# Mutating a minibinder against an HTH asnC-type domain-containing protein

Target sequence: MSLGPFDRALLDAVQRDASTSQIDLGVQVNLSSAAVNRRLKKLTQDGVIQRTVAQVDPLALGYTLTVITEVEVENERLDLLDAMKRTFMACPQVQQCYYVAGACDFVLIMLVRDMAQYTQLTRELFFQSNNVKRFKTLVSMSNVKTGLQERRQPFMPQHGQASPRSCLEPRGELEQLGVEMLDGVPVVLVVSPFGGGVFEVVQ

Starting binder, 72 residues: MNYLVLEIEIDTTKLPDGWLATLNVAFRDPDDEDSPLEQYTAEVEFTDEDELKDLRLEAMAIMAKYLASKEN

Folding the sequences together gives this model.
Amino acid sequence: MSLGPFDRALLDAVQRDASTSQIDLGVQVNLSSAAVNRRLKKLTQDGVIQRTVAQVDPLALGYTLTVITEVEVENERLDLLDAMKRTFMACPQVQQCYYVAGACDFVLIMLVRDMAQYTQLTRELFFQSNNVKRFKTLVSMSNVKTGLQERRQPFMPQHGQASPRSCLEPRGELEQLGVEMLDGVPVVLVVSPFGGGVFEVVQ
Amino acid sequence: MNYLVLEIEIDTTKLPDGWLATLNVAFRDPDDEDSPLEQYTAEVEFTDEDELKDLRLEAMAIMAKYLASKEN
């Protein structure tokens, strides 16, 4: 973890817009374009920049429906779980897959064209599996915020102003995020500590 | 009428001879915080996955009504 301030500034800039030229990045972060190029290559070689991809509107591709699926397994043997992970990884409609500690074992974020496609996928992913005990299907009503990005922000320790919620918040509170419309983008749902099967997923 | 939809989910659980699917919907009037939580539940037991189609269409219809109520 030897990221300096210039590296952090470059990472912030490319996360906002990966098409920014290296000359313009240099102006933004006070580096020559040669220094920007060298730093970006190293960040990529070191795996800090994992990949650069376009973000496409799912509706333009005919994906009208986002589904969150919570999966509970019959048997928690590691070899069976690893096989399930490979199956979920191989399914293109599964956009995200989380192996979780909680009331369920996996949380999937799926983009599908319609409920008929989802029904076919549940046959392949869940009904034909010998290790699925239960799955819950939550249909996104609107996609409020999507994308997995680590925003750089100043670290502000919560000394003396540690609210009851800062580090030792009891799990007895009901956590709930409402659903807000973002056209064609997955919805974040919040897990209630007492109502199993709902998880907070950030897109 | 606008509704605040708090839950639309389909729980599908394995049974010895098939599956049980349960649609759960919870909503309330956002303009009346004192109104009771309204709940709706529907169930189907099935062995053929295509039998889930009606329950899934019902969930989609409820979602569509909510979305339509947010437009003029």

The site on this HTH asnC-type domain-containing protein combines a helical stretch, Met115 to Phe127, with a strand, Lys133 to Val139, and nearby Leu65 and Met141. The binder's first strand pairs with the target strand through backbone hydrogen bonds, while its helix lies across the helical stretch. Every structure and binding effect here is a model's prediction, and none has been measured.

Each candidate is built on the template, meaning the best design so far. Mutations always refer to the binder.

## 1. V5I, D50L, R56L

On the binder's first strand, Val5 touches target Met141. In the helix, Asp50 forms a salt bridge with target Arg123, while Arg56 lies against Met115, Tyr118 and Thr119 and hydrogen-bonds to Thr119 and Thr122.

The predicted interface is better than the starting one, so this candidate becomes the template. The pose shifts, and Leu56 meets target Met115, Tyr118 and Thr137, while Ile5 and Leu50 make no lasting contact. Binder Glu49 gains target Thr119, and binder Lys53 gains Ala116 and Thr119. Leucine plausibly suits this largely nonpolar patch better than a charged arginine, though the three mutations share the credit.

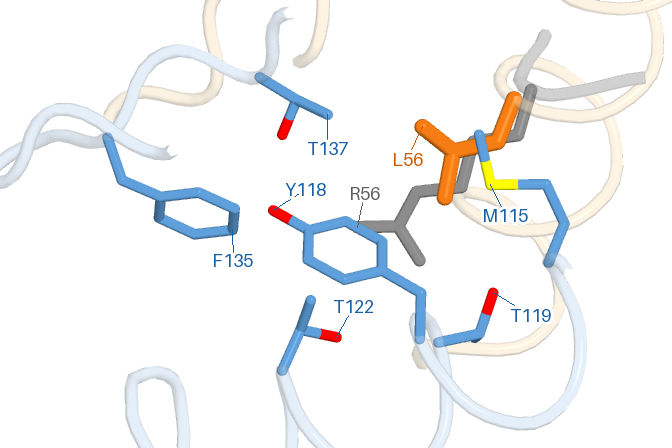
R56L beside target Met115, Tyr118, Thr119 and Thr137, with the old side chain gray, the new one orange and target residues blue. Only one of the repeated predictions is pictured each time, with dashes for its possible hydrogen bonds; some don't hold up in repeat predictions, and the text doesn't count them.

## 2. K14Q, M63F, L67A

Binder Lys14, on the first strand, touches target Lys133 and pairs with its backbone. In the helix, Met63 contacts target Val139 and Met141, and Leu67 contacts Met141.

With these mutations, the modelled binder appears to bind much less tightly, and the template stays. Gln14 keeps both interactions, but Phe63 and Ala67 lose the target. The pose moves, and binder Leu56 leaves target Tyr118 and Thr137. A rigid ring and a short methyl group probably cannot replace the flexible nonpolar cover around Met141.

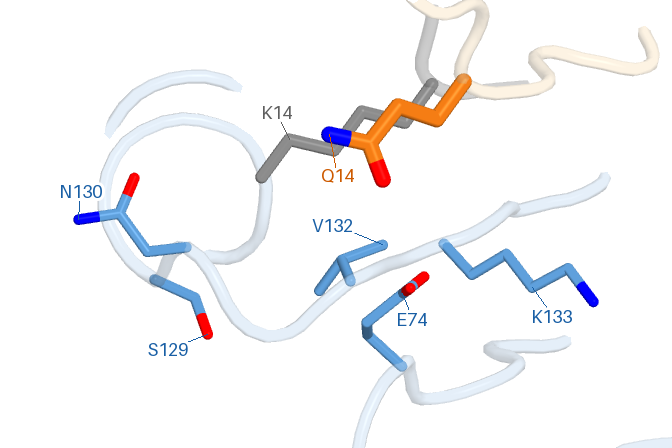
K14Q near target Val132 and Lys133.

## 3. L6E, D11I, K53E

On the first strand, binder Leu6 has no stable target contact, and Asp11 forms a salt bridge with target Arg134. Helix residue Lys53 touches target Ala116 and Thr119.

This candidate is predicted to outperform the template and replaces it. In a shifted pose, Ile11 rests against target Arg134 and Lys136, and binder Thr13 gains a hydrogen bond to Arg134. Glu53 keeps the same partners, and Glu6 stays off the interface. Isoleucine favors strands and can lie along the aliphatic stems of basic residues, which may outweigh the lost salt bridge.

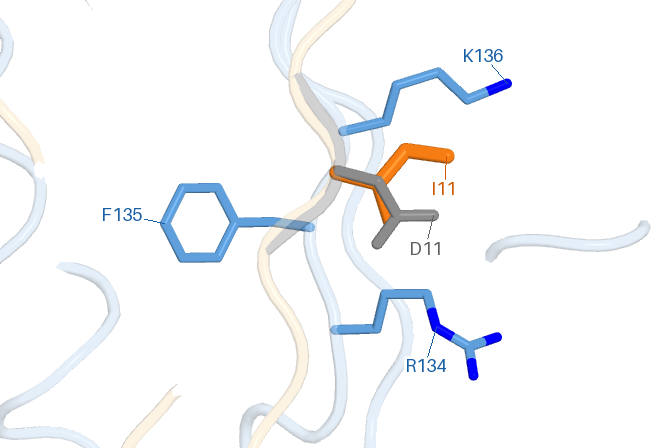
D11I beside target Arg134, Phe135 and Lys136.

## 4. T12I, W19Y

Binder Thr12, on the first strand, touches target Phe127 and Phe135 and pairs with the Phe135 backbone. Trp19, on the second strand, contacts target Phe127 and Val132.

The predicted interface is far worse than the template's, and the candidate is dropped. The model cannot place this binder reliably, so there are no new contacts to interpret. Both mutations border target Phe127, which hints that this region is sensitive.

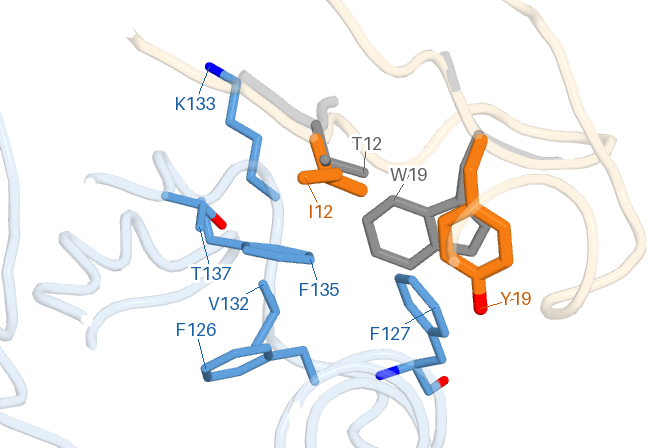
T12I and W19Y laid onto the earlier pose, near target Phe127, Val132 and Phe135.

## 5. E9R, L57V

Binder Glu9, on the first strand, forms a salt bridge with target Lys136. Helix residue Leu57 grazes target Met115.

The binder is now expected to bind much less tightly, so neither mutation is kept. Arg9 touches target Lys136 and Leu138, putting its positive charge close to the lysine's, and Val57 loses its contact. Trading attraction for repulsion is the likeliest cause, although the shorter valine may contribute.

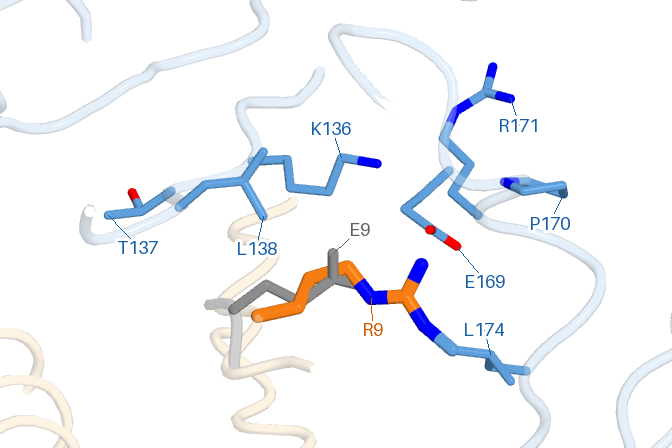
E9R near target Lys136 and Leu138, with the old binder laid onto the new pose.

## 6. I5R, I8F, I11D

All three sit on the binder's first strand. Ile5 brushes target Met141, Ile8 brushes Leu138 and Met141, and Ile11 lies against Arg134 and Lys136.

The template is predicted to remain the better binder. Arg5 makes no lasting contact, and Phe8 reaches target Val139. Asp11 restores the Arg134 salt bridge but gives up Lys136. This fits the idea that nonpolar contact at position 11 is worth more than the charge pair, without isolating it.

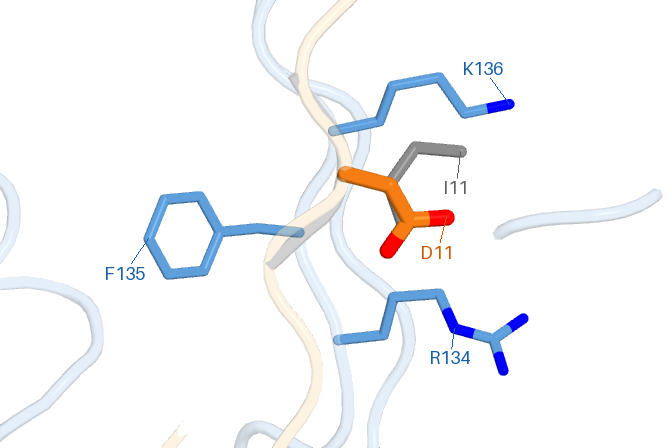
I11D beside target Arg134 and Lys136.

## 7. K14R, W19Y, T22V

Binder Lys14 pairs with target Lys133, and Trp19 touches target Phe127 and Val132. Thr22, on the second strand, has no regular partner on the target.

The predicted interface is about equal to the template's, and the template is retained. Arg14 keeps the pairing and adds hydrogen bonds to the target backbone at Phe126, Phe127, Ser129 and Val132. Tyr19 keeps only Phe127, and Val22 remains uninvolved. Gains and losses may cancel. Since W19Y is tolerated here, T12I becomes the stronger suspect in candidate 4.

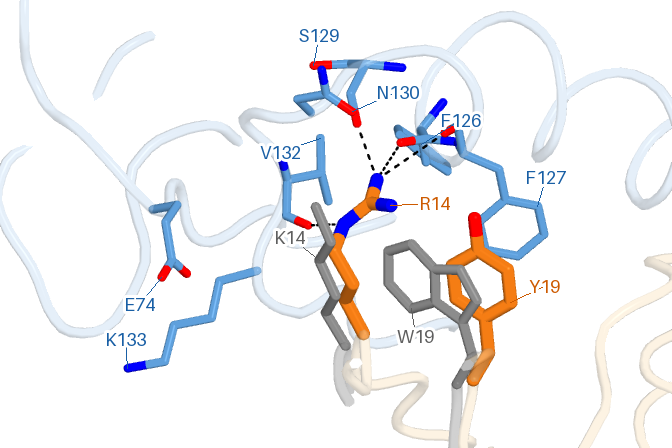
K14R and W19Y near target Phe126, Phe127, Ser129, Val132 and Lys133.

## 8. I11Y, E49Q, L52I

Binder Ile11 contacts target Arg134 and Lys136. In the helix, Glu49 touches target Thr119, Arg123 and Phe127, forming a salt bridge with the arginine, and Leu52 touches Thr122 and Phe127.

With these mutations, computed binding is much weaker, and the template stands. Tyr11 hydrogen-bonds to target Lys136 but leaves Arg134, as does binder Thr13. Gln49 exchanges the salt bridge for a hydrogen bond, Ile52 loses target Thr122, and binder Glu53 loses Thr119. The cost probably comes from losses on both strand and helix.

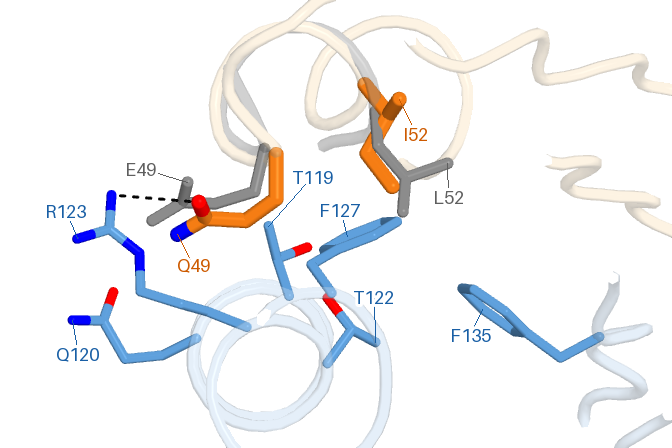
E49Q and L52I near target Thr119, Thr122, Arg123 and Phe127.

## 9. I10V, E49Y

Binder Ile10, on the first strand, pairs with the backbone of target Thr137. Glu49 touches target Thr119 and Phe127 and forms a salt bridge with Arg123.

The template is outperformed in the prediction, and both mutations carry forward. Val10 keeps the pairing, Tyr49 keeps all three neighbors without the salt bridge, and binder Leu52 gains target Phe135. An aromatic ring offers a broad face to both arginine and phenylalanine, and the smaller valine may let the surfaces settle together. Either could be responsible.

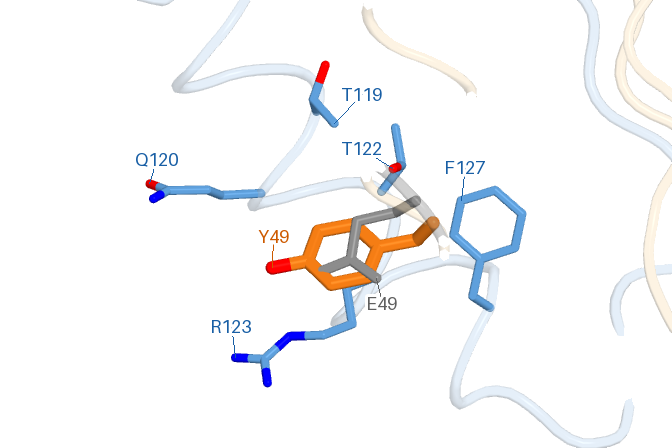
E49Y beside target Thr119, Arg123 and Phe127.

## 10. T12I, R28Y, E53M

Binder Thr12 sits against target Phe127 and Phe135, and Glu53 against Ala116 and Thr119. Arg28, on the second strand, has no stable target contact.

The modelled interface is far worse than the template's, so the candidate is set aside. Ile12 and Met53 keep their partners, and Tyr28 finds none. However, the pose shifts, separating binder Leu52 from target Phe135 and binder Leu57 from target Met115. Isoleucine is bulkier than threonine and may crowd the space beside the two phenylalanines.

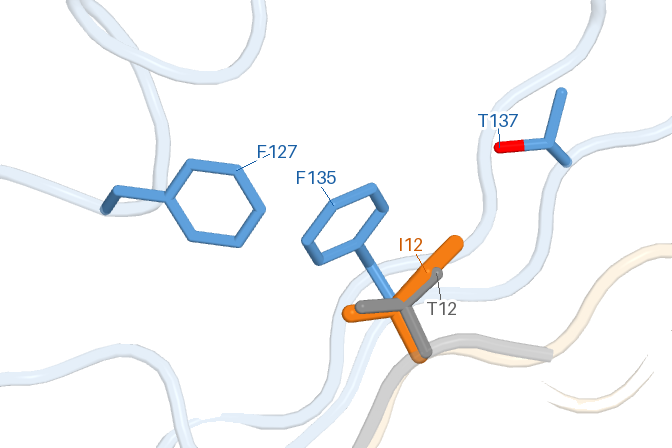
T12I near target Phe127 and Phe135, with the old binder laid onto the new pose.

## 11. F46L, M60L

Binder Phe46, on the third strand, touches target Phe127. Helix residue Met60 contacts target Leu65, Met115 and Val139.

The modelled binder appears to bind about as tightly, and the template is unchanged. Leu46 still touches Phe127, and Leu60 keeps Leu65 and Met115 but loses Val139. Binder Trp19 gains target Val132 and Phe135, perhaps compensating. Both positions seem to tolerate leucine.

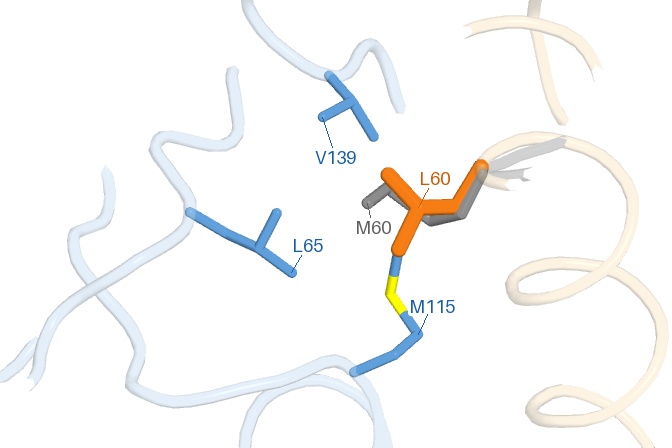
M60L near target Leu65, Met115 and Val139.

## 12. T12I, K14R, R28Y

Binder Thr12 contacts target Phe127 and Phe135, Lys14 pairs with target Lys133, and Arg28 lacks a steady partner.

The template is predicted to be the better binder by a wide margin and is kept. Ile12 retains its contacts, Arg14 adds hydrogen bonds to the backbone of target Ser129 and Val132, and Tyr28 adds nothing. Binder Leu52 again loses target Phe135. K14R was tolerated in candidate 7, so suspicion falls on T12I, although R28Y is not excluded.

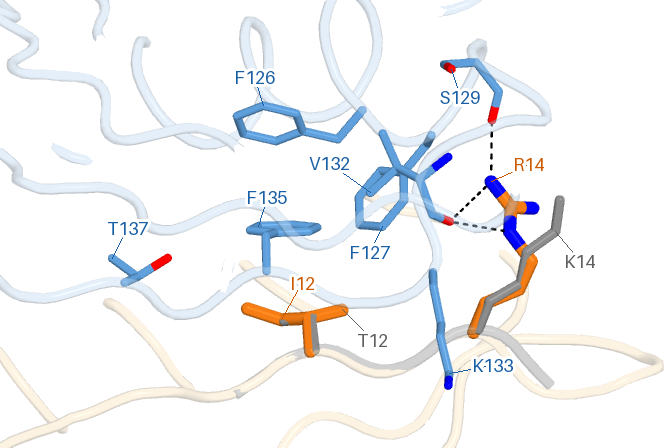
K14R and T12I near target Phe127, Ser129, Val132, Lys133 and Phe135.

## 13. V10I, I11D, T12I

These are consecutive residues on the binder's first strand. Val10 pairs with target Thr137, Ile11 touches Arg134 and Lys136, and Thr12 touches Phe127 and Phe135.

The computed interface is far poorer than the template's, and none of the three is kept. Backbone pairing survives in a shifted pose, and Asp11 forms a salt bridge with target Arg134, but Ile12 loses Phe127. Binder Leu52 and Leu56 lose target Phe135 and Thr137, respectively. Binder Glu9 gains target Leu138, and binder Lys14 gains a salt bridge to target Glu74. The new charge pairs apparently cannot repay the lost packing.

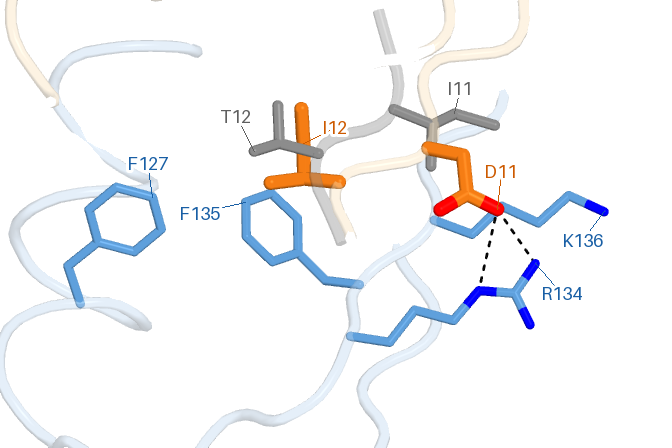
T12I and I11D near target Phe127, Arg134, Phe135 and Lys136, with the old binder laid onto the new pose.

## 14. I11D, T12I, Y49A

Binder Ile11 and Thr12 lie along target Arg134 to Lys136, with Thr12 also touching Phe127. Tyr49 covers target Thr119, Arg123 and Phe127.

With these mutations, predicted binding is much weaker, and the template stays. Asp11 forms its salt bridge but leaves target Lys136, Ala49 loses Thr119, and Ile12 keeps its partners. The pose shifts, and binder Leu52 once more parts from target Phe135. That recurring loss supports crowding by Ile12, though removing the tyrosine ring may also cost.

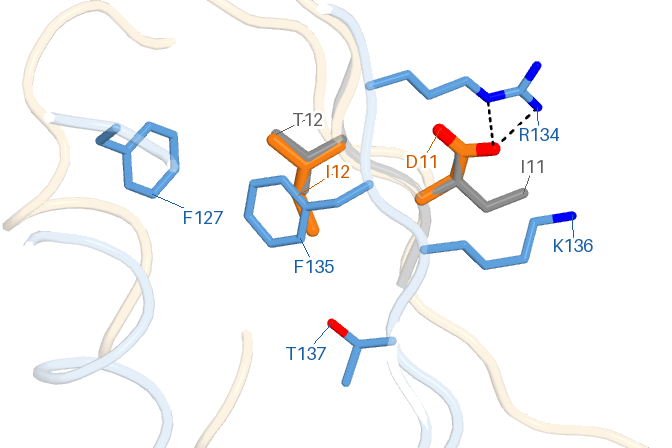
T12I and I11D beside target Phe127, Arg134, Phe135 and Lys136, with the old binder laid onto the new pose.

## 15. I11L, E53W, L57V

Binder Ile11 touches target Arg134 and Lys136. In the helix, Glu53 meets target Ala116 and Thr119, and Leu57 meets Met115.

The template is expected to remain the better binder. Leu11 holds only Lys136, and Trp53 adds Met115 while Val57 loses it. Nonpolar character alone may be insufficient at position 11, where isoleucine's branching could matter. L57V is also suspect, having appeared in candidate 5.

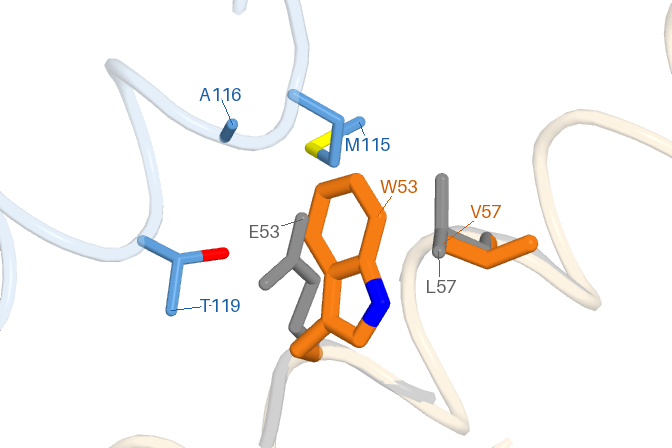
E53W and L57V near target Met115, Ala116 and Thr119.

## 16. V10I, W19Y

Binder Val10 pairs with the backbone of target Thr137, and Trp19 touches target Phe127.

The predicted interface is worse than the template's, so both mutations are dropped. Ile10 and Tyr19 keep the same partners, and the contacts do not explain the decline. The tolerance of W19Y in candidate 7 tentatively points to a preference for valine at position 10.

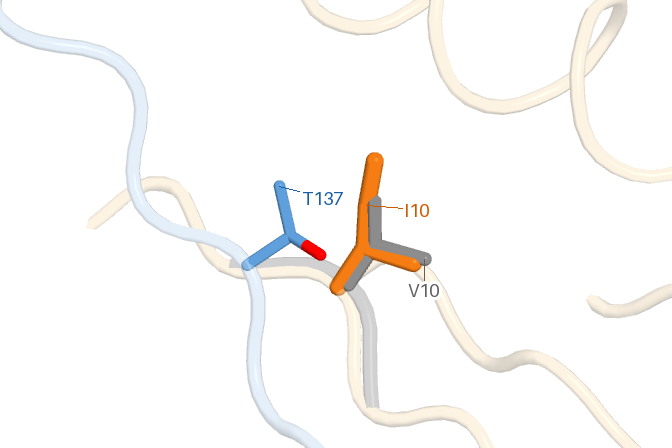
V10I beside target Thr137.

## 17. K14L, M60I, M63K

Binder Lys14 pairs with target Lys133. Met60 contacts target Leu65, Met115 and Val139, and Met63 contacts Val139 and Met141.

The modelled binder appears to bind far less tightly, and the template stands. Leu14 keeps the pairing and adds target Glu74, but Ile60 retains only Val139 and Lys63 only Met141. As the pose shifts, binder Leu52 trades target Phe127 for Thr119, binder Glu53 gains Met115, and binder Tyr66 loses Met141. Isoleucine's branching near the helix backbone and lysine's charge probably suit this nonpolar surface poorly.

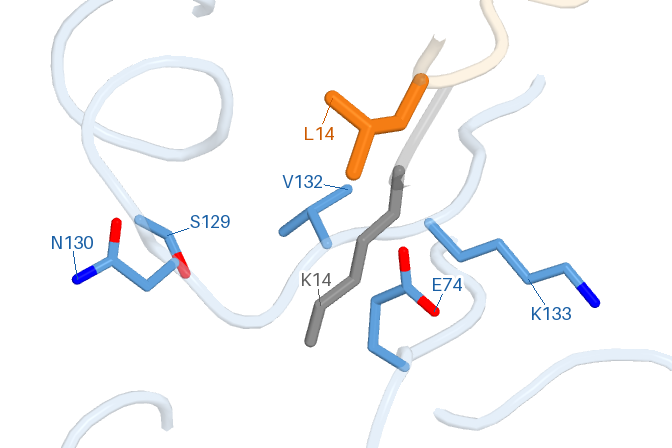
K14L near target Glu74 and Lys133.

## Final design

The best design is candidate 9, which carries V5I, L6E, I10V, D11I, E49Y, D50L, K53E and R56L. It is predicted to bind far better than the starting binder, and its interface is modelled with confidence.

Final sequence: MNYLIEEIEVITTKLPDGWLATLNVAFRDPDDEDSPLEQYTAEVEFTDYLELEDLLLEAMAIMAKYLASKEN

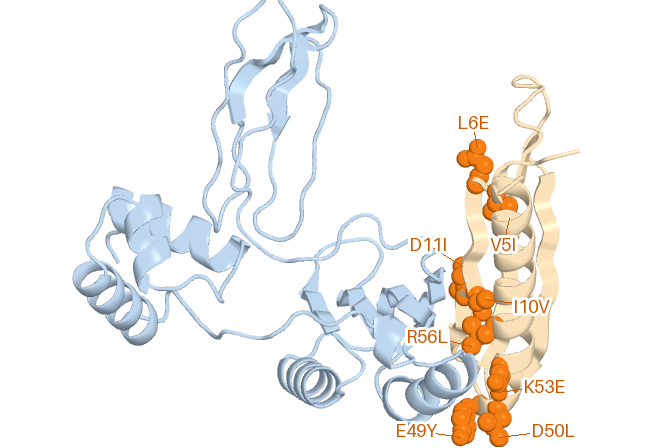
The final complex, with the target pale blue, the binder pale orange and side chains that differ from the start as orange spheres.

## What the target wants

The predictions favor a binder strand whose residues 10, 12 and 14 pair with the backbone of target Thr137, Phe135 and Lys133. Along it, they favor an acid at 9 facing target Lys136, valine at 10, isoleucine at 11 across Arg134 and Lys136, and threonine at 12, with binder Thr13 hydrogen-bonding to Arg134. Position 14 appears to accept lysine or arginine.

Elsewhere they favor mostly nonpolar cover. Binder Trp19, Phe46, Tyr49 and Leu52 surround target Phe127, with Leu52 also reaching Phe135. Binder Leu56, Leu57 and Met60 cover target Met115, while binder Met63, Tyr66 and Leu67 cover target Met141. Leucine seems acceptable at 46 and 60.

The predictions argue against isoleucine at 12, which accompanies a large decline every time it appears, and against a positive charge at 9. They also disfavor shortening 57 or 67, isoleucine at 60, phenylalanine or lysine at 63, and giving up packing for a salt bridge at 11. Because every candidate combines mutations, each single-position preference remains an inference.